The starting design was an antibody Fv set against a universal stress protein from Pelotomaculum sp. PtaB.Bin104, with both chains gathered around a target loop and the heavy chain also lying along the following helix. Every gain, loss, structure and contact described here was a computational estimate, not a measurement.

Target: MYDKILVAFDNGNQSQKALDNAIKLARSLKSKISIVTSFNISDYTLSFGEVAVRKEIEDQTRSHIEEILKSAAEKVAQEGIEVNTEILYGTPGEAIAQYAKDKNVNLIVIGSNNRNAIGRMFLGSVSNYVVHHAQRPVLVIRE

Starting design: VH: QVQLQESGPGLVEPSGTLSLTCAVSGGSIDSGSSWTWVRQTPGTGLEWIGEINHYGLTRYNPSLKSRVTISVDKSKNQFSLKLSSVIAADTAAYYCARRSAREDAFDYWGQGTLVTVSS VL: DIQMTQSPSSLSASVGDRVSITCRASQNISNYLNWYQQKPGKAPKLLINAASTLQSGVPSRVSGSGSGTDFTLTISSLQSEDFATYYCQQYYGSYWTFGQGTKVEIK

Structure prediction before any mutation:
Amino acid sequence: MYDKILVAFDNGNQSQKALDNAIKLARSLKSKISIVTSFNISDYTLSFGEVAVRKEIEDQTRSHIEEILKSAAEKVAQEGIEVNTEILYGTPGEAIAQYAKDKNVNLIVIGSNNRNAIGRMFLGSVSNYVVHHAQRPVLVIRE
Amino acid sequence: QVQLQESGPGLVEPSGTLSLTCAVSGGSIDSGSSWTWVRQTPGTGLEWIGEINHYGLTRYNPSLKSRVTISVDKSKNQFSLKLSSVIAADTAAYYCARRSAREDAFDYWGQGTLVTVSS
Amino acid sequence: DIQMTQSPSSLSASVGDRVSITCRASQNISNYLNWYQQKPGKAPKLLINAASTLQSGVPSRVSGSGSGTDFTLTISSLQSEDFATYYCQQYYGSYWTFGQGTKVEIK
Repeated sequence: MYDKILVAFDNGNQSQKALDNAIKLARSLKSKISIVTSFNISDYTLSFGEVAVRKEIEDQTRSHIEEILKSAAEKVAQEGIEVNTEILYGTPGEAIAQYAKDKNVNLIVIGSNNRNAIGRMFLGSVSNYVVHHAQRPVLVIRE
Repeated sequence: QVQLQESGPGLVEPSGTLSLTCAVSGGSIDSGSSWTWVRQTPGTGLEWIGEINHYGLTRYNPSLKSRVTISVDKSKNQFSLKLSSVIAADTAAYYCARRSAREDAFDYWGQGTLVTVSS
Repeated sequence: DIQMTQSPSSLSASVGDRVSITCRASQNISNYLNWYQQKPGKAPKLLINAASTLQSGVPSRVSGSGSGTDFTLTISSLQSEDFATYYCQQYYGSYWTFGQGTKVEIK
């Protein structure tokens, strides 16, 4: 049924809940989990200071993402679930949708990551893109 | 337009933990910017405490690194500062700020909040 | 760590005066320097980015110059709203530092 579950993960509260739900599903369905984090190396937040400093910050940010993914994978593996991790380079929503297609992912599990100015939940730009453009079932975790 | 507002206790006991929250309105905290804490005393002027970038990497002033934690709560559109083991020298006005992606400068600041370390 | 030293620590001037504030870095920082203005009870306001680039809404009487280790903020004809404290700040390195500030007071 859902043999391959993909979790879009940024270590935020909503993506942690998305991972928790994916673990529950994978136990019931005997599924594998892929955990992915997007990294856009052209991001302006990485582009400050002298050139060598910019490269240092990019490398440190990549290492930080790798640590996040490792920790998340250990949580999944402790539940006896087969797991892999991947850093997806480029525009987040496009990269997630393409990875799901390329790897024949059966279900994408994502969080609703954002609140508007009055505190109401709504889809963030990444989850909104994935819901509209992914050619795979999408489960949005809203709580 | 983006607005930032600090909140938290104005009085902290020595050896306790200073804990502040910055609420972001008029924009999303998940917008690709970096989020920063700066403090100010009459004696030392402005001091950069640290920041958290869009991907969650924190960078801290080396003089404070062992005592400081900056974090983001995207679901509340907020980021926070914790400074542990406080001493009298930590008495300051604390500002949150956004680092502009294009200008490498702090373009939006909160109004600041005074935190006093006293018994 | 890159230390930023401003001089003078304070100055007194009259409306119409030309004032200059200097900022010296402990190492070459190219042009990676910002200038901020701060009025009592308010947060700092960015005036100049990249040593000399004036921010939108900042009057043309304010200018910045320099590169390397020595930088200058100049106000060519002081107005009443220019009485404030001015800070330089480097963003060359991995950890950012401010100068100690220069207070511009009414004579």

Numbering runs sequentially along each chain. HC and LC mark the binder's heavy and light chains, and residues without a prefix are the target's.

In CDR-H2, HC Tyr55 nestled among Phe39, Asp43, Leu46, Thr61 and Ile65, while HC Asn53, HC Gly56 and HC Leu57 followed the helix. Phe48, in the target loop, was surrounded by HC Arg59, HC Arg99, HC Asp104 and LC Trp96. LC Tyr32 and LC Tyr92 met Glu50, and the framework residue HC Lys74 formed a salt bridge with Asp10.

The first candidate was HC His54→Pro/HC Thr58→Ala. The histidine had only grazed Asp43 and Thr45, and the threonine had no lasting contact. With these mutations, engagement was predicted to improve, and the candidate became the current lead. The pose shifted, bringing the proline and HC Ser34 against Tyr44, which also hydrogen-bonded to HC Glu51. Proline may have stiffened CDR-H2 while offering a nonpolar surface, though its share could not be separated from the alanine's.

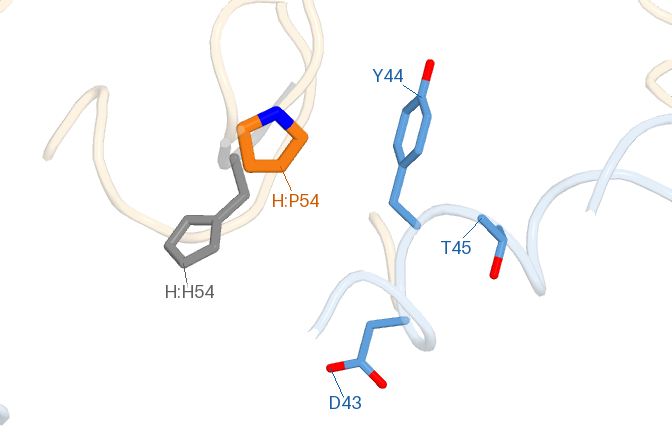
HC His54→Pro, with the old side chain gray, the new one orange, and target Asp43, Tyr44 and Thr45 blue. Each close-up shows one of several predicted models, with close polar atoms joined by dashes; only those that persist from model to model count as bonds in the text.

LC Ser94→Phe/LC Trp96→Val changed a CDR-L3 serine that brushed Phe48 and Val53 and a tryptophan that rested on Phe48. The pair left the Fv a stronger predicted binder and was carried forward. The phenylalanine spread across Val53, Glu56, Ile57 and Gln60, while the valine still reached Phe48. As the pose adjusted, HC Ser34 traded Tyr44 for the Thr45 backbone. Moving aromatic bulk toward the helix plausibly covered surface that serine could not.

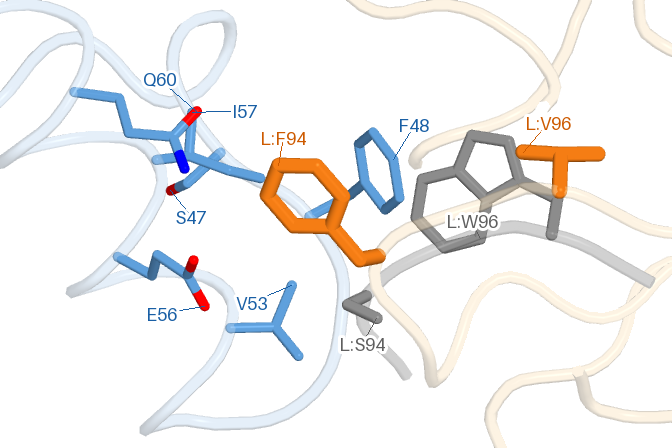
LC Ser94→Phe/LC Trp96→Val with target Phe48, Val53, Glu56, Ile57 and Gln60.

HC Asp30→Leu/HC Arg99→Phe replaced an aspartate that hydrogen-bonded to Asn113 near the like-charged Asp10, and an arginine that bonded to the Thr45 backbone and lay against Phe48. The prediction was a worse binder. Leucine found no steady partner, and phenylalanine merely skimmed Ser47 in a shifted pose. Any relief of charge repulsion was apparently outweighed by the lost hydrogen bonds.

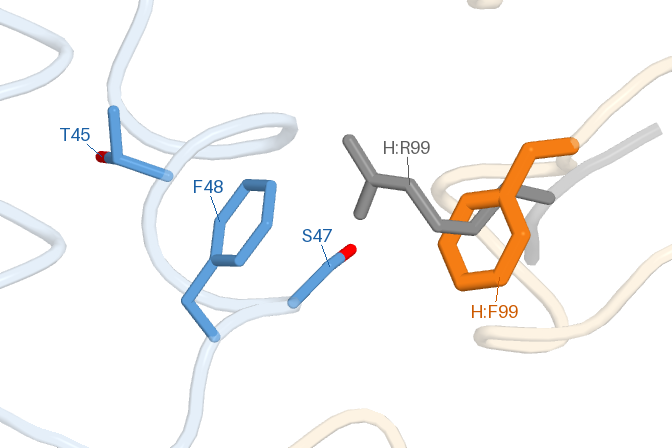
HC Arg99→Phe with target Thr45, Ser47 and Phe48.

HC Leu57→Lys/LC Phe94→Tyr altered residues facing the helix, the leucine on Gln60, Thr61 and His64 and the phenylalanine on the patch around Ile57. Modelled engagement was severely impaired, and no reliable pose emerged. A charge or a hydroxyl may have been costly to bury, but there were no contacts to confirm either.

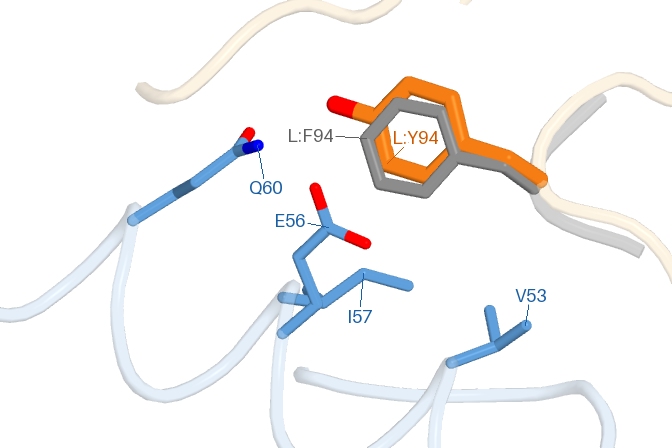
LC Phe94→Tyr laid onto the current lead's pose, with target Val53, Glu56, Ile57 and Gln60.

Next came HC Tyr55→His/HC Arg102→Lys. The tyrosine had touched Phe39, Leu46, Thr61 and Ile65 and hydrogen-bonded to the Asn40 backbone, while the arginine leaned on Tyr44. This left a far weaker predicted binder that could not be placed with confidence. Histidine, smaller and more polar, probably could not reproduce tyrosine's packing and reach, although the lysine may also have contributed.

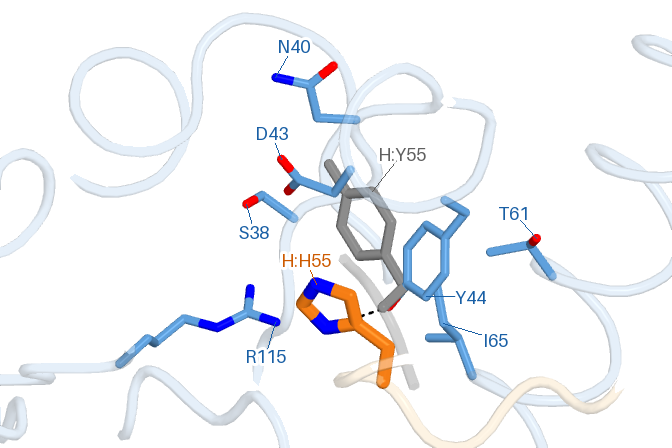
HC Tyr55→His with target Asn40, Tyr44, Thr61 and Ile65.

HC Leu57→Arg/HC Arg99→Gly exchanged the leucine lying along the helix and the arginine spanning Thr45 and Phe48. The computed verdict was a much worse binder, with no dependable pose to inspect. Glycine has no side chain to hold the target loop, and a long cation may have suited the helix surface poorly.

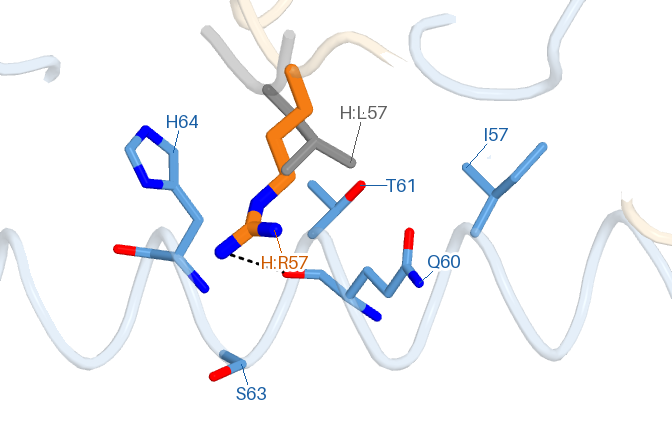
HC Leu57→Arg with target Gln60, Thr61 and His64.

HC Arg102→Asn/LC Phe94→Lys replaced the arginine on Tyr44 and the ring covering Val53, Glu56, Ile57 and Gln60. Engagement was expected to suffer. In the altered pose, asparagine made no stable contact, while lysine kept Val53 and formed a salt bridge with Glu56 but gave up Ile57 and Gln60. The new ion pair seemingly did not repay the packing lost at both sites.

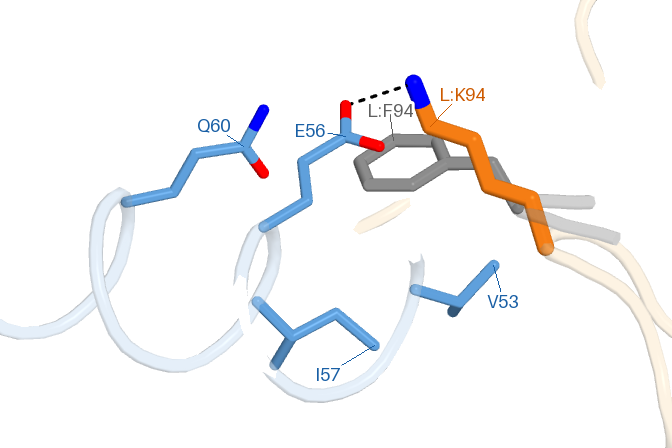
LC Phe94→Lys with target Val53, Glu56, Ile57 and Gln60.

In HC Asn53→Lys/HC Gly56→Tyr, the asparagine had hydrogen-bonded to Thr61, and the glycine's backbone to His64. The mutations left predicted binding far weaker and the pose unresolved. Larger side chains may simply not have fitted where CDR-H2 approached the helix so closely.

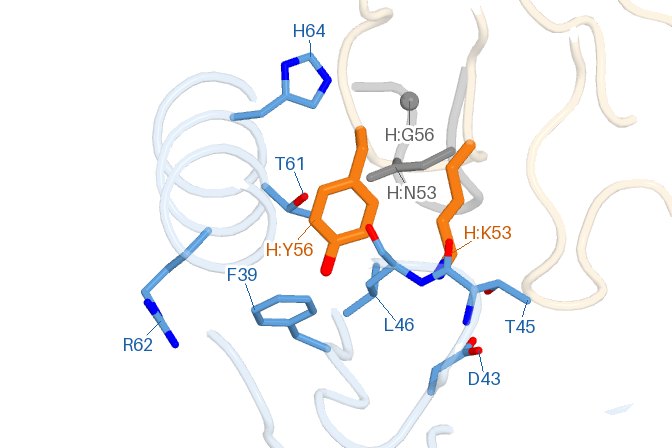
HC Asn53→Lys/HC Gly56→Tyr laid onto the current lead's pose, with target Phe39, Thr61 and His64.

HC Arg59→Leu/LC Val96→Ala changed residues that both touched Phe48, the arginine also reaching Ile57. This was computed to be a better binder and became the current lead. Leucine kept Ile57, and alanine kept Phe48. Elsewhere, HC Pro54 settled against Tyr44 and Leu46 and HC Tyr55 gained Tyr44, though LC Phe94 lost Gln60. Smaller, uncharged neighbours around Phe48 may have let the target loop seat more snugly.

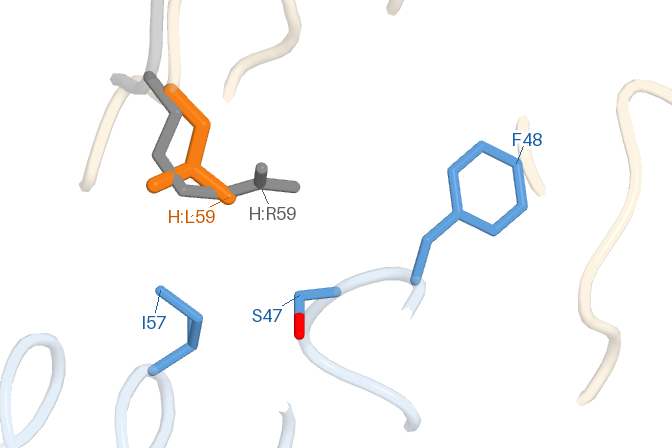
HC Arg59→Leu with target Ser47, Phe48 and Ile57.

HC Ser31→Ala/LC Tyr91→Trp involved a serine in glancing contact with Tyr44 and a tyrosine that flanked Phe48 and shared a backbone hydrogen bond with Gly49. With this pair, modelled engagement declined. Tryptophan preserved the tyrosine's interactions and alanine made none, but the pose moved, drawing HC Pro54 and HC Tyr55 off Leu46. The larger ring may have been accommodated at the heavy chain's expense.

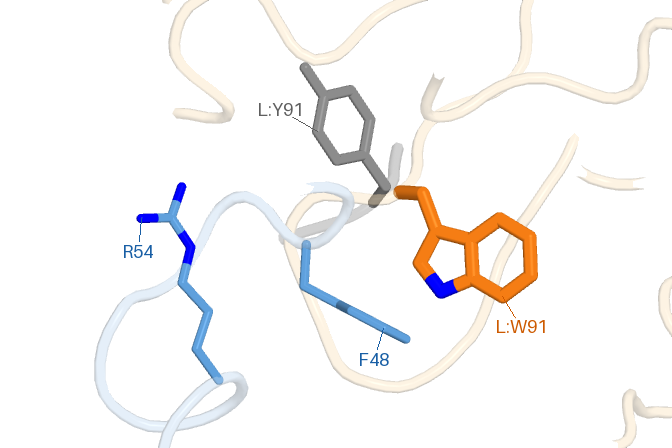
LC Tyr91→Trp with target Phe48 and Arg54.

HC Ala101→Tyr/HC Asp104→Val lay in CDR-H3. The alanine had touched Tyr44 and bonded backbone to backbone with Thr45, while the aspartate contacted Phe48 and formed a salt bridge with Arg54. The result was a weaker predicted binder. Those interactions gave way to tyrosine on Asp43 and valine on Ser47 in a displaced pose, suggesting that extra hydrophobic bulk was a poor exchange for matched polar partners.

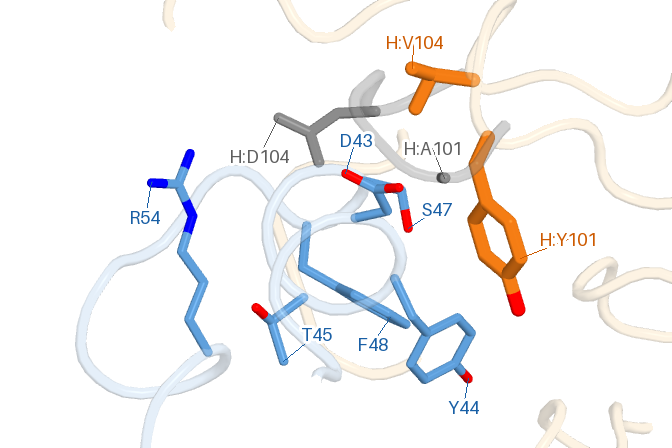
HC Ala101→Tyr/HC Asp104→Val with target Asp43, Tyr44, Thr45, Ser47, Phe48 and Arg54.

HC Gly32→Arg/HC Asp104→Asn replaced a glycine that scarcely met Tyr44 and the same aspartate paired with Arg54. The prediction was a much worse binder. Arginine only brushed Asn40, asparagine turned to the Ser47 backbone, and HC Arg99 lost its bond to the Leu46 backbone. Both substitutions at HC 104 removed the salt bridge, a plausible shared cost, but the contacts did not clearly explain this steeper fall.

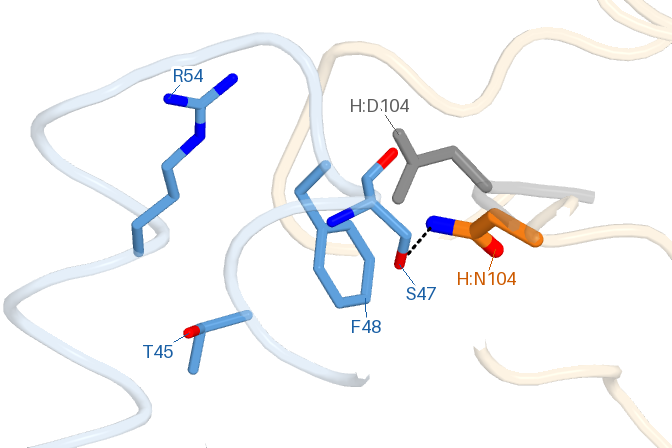
HC Asp104→Asn with target Ser47, Phe48 and Arg54.

HC Asn53→Thr/HC Tyr55→Gln changed the hydrogen-bond partner of Thr61 and the ring now lodged among Phe39, Tyr44, Leu46, Thr61 and Ile65. Engagement was predicted to drop sharply, and the model offered no trustworthy placement. Glutamine presumably could not fill the aromatic site, and threonine may have fallen short of Thr61.

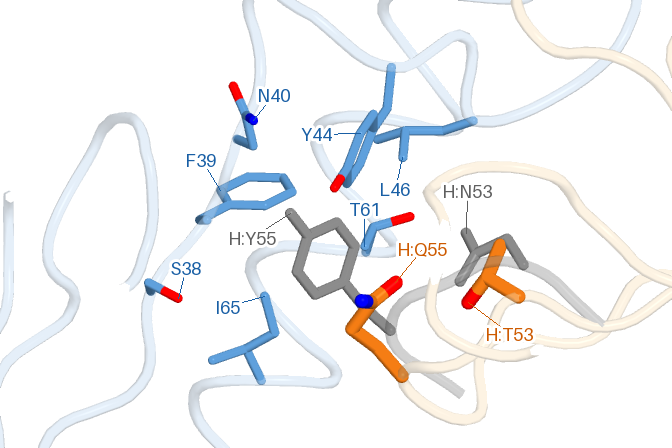
HC Asn53→Thr/HC Tyr55→Gln laid onto the current lead's pose, with target Phe39, Tyr44, Leu46, Thr61 and Ile65.

LC Tyr91→Leu/LC Ala96→Thr altered neighbours of Phe48, the tyrosine also bonding to Gly49 through its backbone. The pair left the Fv a weaker binder in the model. Leucine hardly reached Gly49, and threonine had no persistent contact. Losing the aromatic wall and adding a polar, branched side chain probably loosened the enclosure around Phe48.

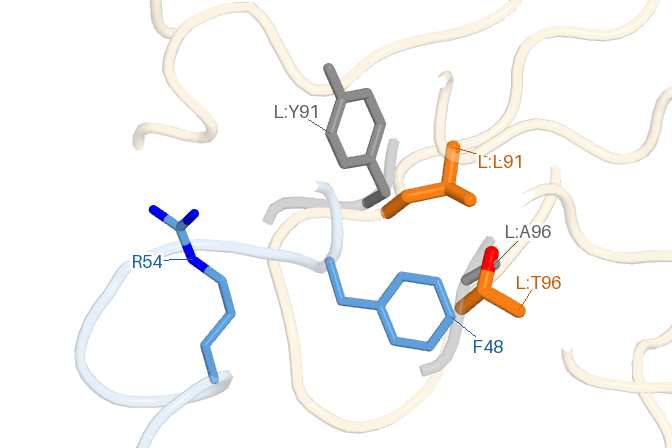
LC Tyr91→Leu/LC Ala96→Thr with target Phe48 and Arg54.

LC Tyr32→Lys/LC Ala96→Leu exchanged the tyrosine lying over Gly49 and Glu50 and the alanine beside Phe48. The calculation pointed to a worse binder. Lysine retained only Gly49, leucine made marginal contact with Phe48 despite its size, and CDR-H2 lost packing on Leu46. Crowding at LC 96, a missing ring at LC 32, or both may have unsettled the target loop.

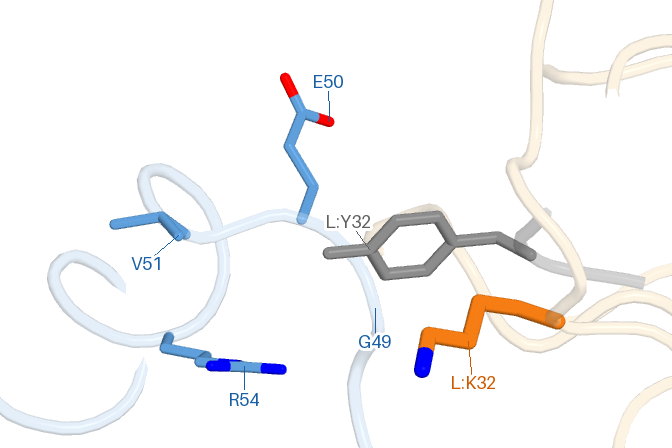
LC Tyr32→Lys with target Gly49, Glu50, Val51 and Arg54.

In HC Arg99→Ile/LC Tyr92→His, the arginine had bonded to the Thr45 and Leu46 backbones while lying along Ser47 and Phe48. The tyrosine had held Glu50 through packing and a backbone hydrogen bond. Predicted engagement was greatly impaired. The pose shifted, isoleucine made no steady contact, and histidine only grazed Val53. Both chains had apparently released part of the loop, and isoleucine could not replace arginine's side-chain hydrogen bonds.

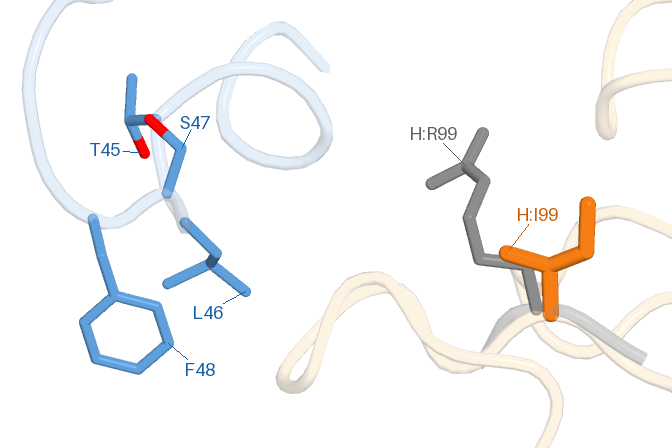
HC Arg99→Ile with target Thr45, Leu46, Ser47 and Phe48.

The best design overall carried HC His54→Pro/HC Thr58→Ala/HC Arg59→Leu/LC Ser94→Phe/LC Trp96→Ala. It was predicted to be a far better binder than the start, with a confidently modelled interface.

Final design: VH: QVQLQESGPGLVEPSGTLSLTCAVSGGSIDSGSSWTWVRQTPGTGLEWIGEINPYGLALYNPSLKSRVTISVDKSKNQFSLKLSSVIAADTAAYYCARRSAREDAFDYWGQGTLVTVSS VL: DIQMTQSPSSLSASVGDRVSITCRASQNISNYLNWYQQKPGKAPKLLINAASTLQSGVPSRVSGSGSGTDFTLTISSLQSEDFATYYCQQYYGFYATFGQGTKVEIK

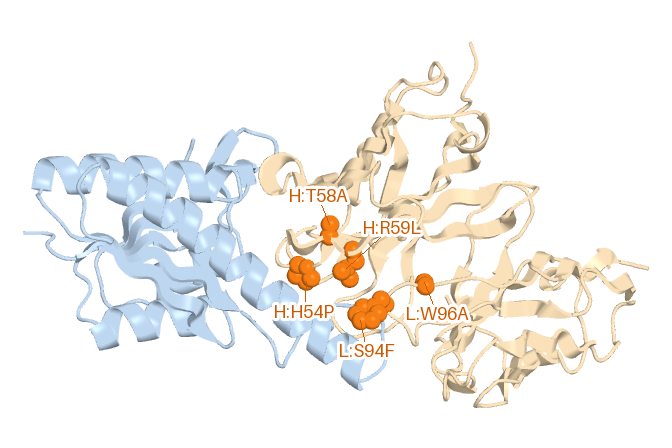
The whole final complex, with the target pale blue, the binder pale orange and side chains that differ from the start as orange spheres.

The predictions favored a binder that held both the Asp43 to Glu50 loop and the adjoining helix. In CDR-H2, that meant tyrosine at HC 55 for the hydrophobic site by Phe39 and Leu46, supported by HC Asn53, HC Pro54 and HC Gly56. The helix suited nonpolar side chains, with leucines at HC 57 and HC 59 and phenylalanine at LC 94. The loop backbone suited hydrogen bonds from the HC Arg99 side chain and the backbones of HC Ala101, LC Tyr91 and LC Tyr92, while HC Asp104 supplied a negative charge for Arg54. Around Phe48, the preferred arrangement combined tyrosine at LC 91 with a small nonpolar residue at LC 96.

The predictions disfavored positive charges on the helix-facing HC 57 and LC 94, added bulk at HC 53, HC 56 or LC 96, and loss of HC Tyr55, HC Arg99 or HC Asp104. Because mutations always came in pairs, each of these single-position preferences remained an inference.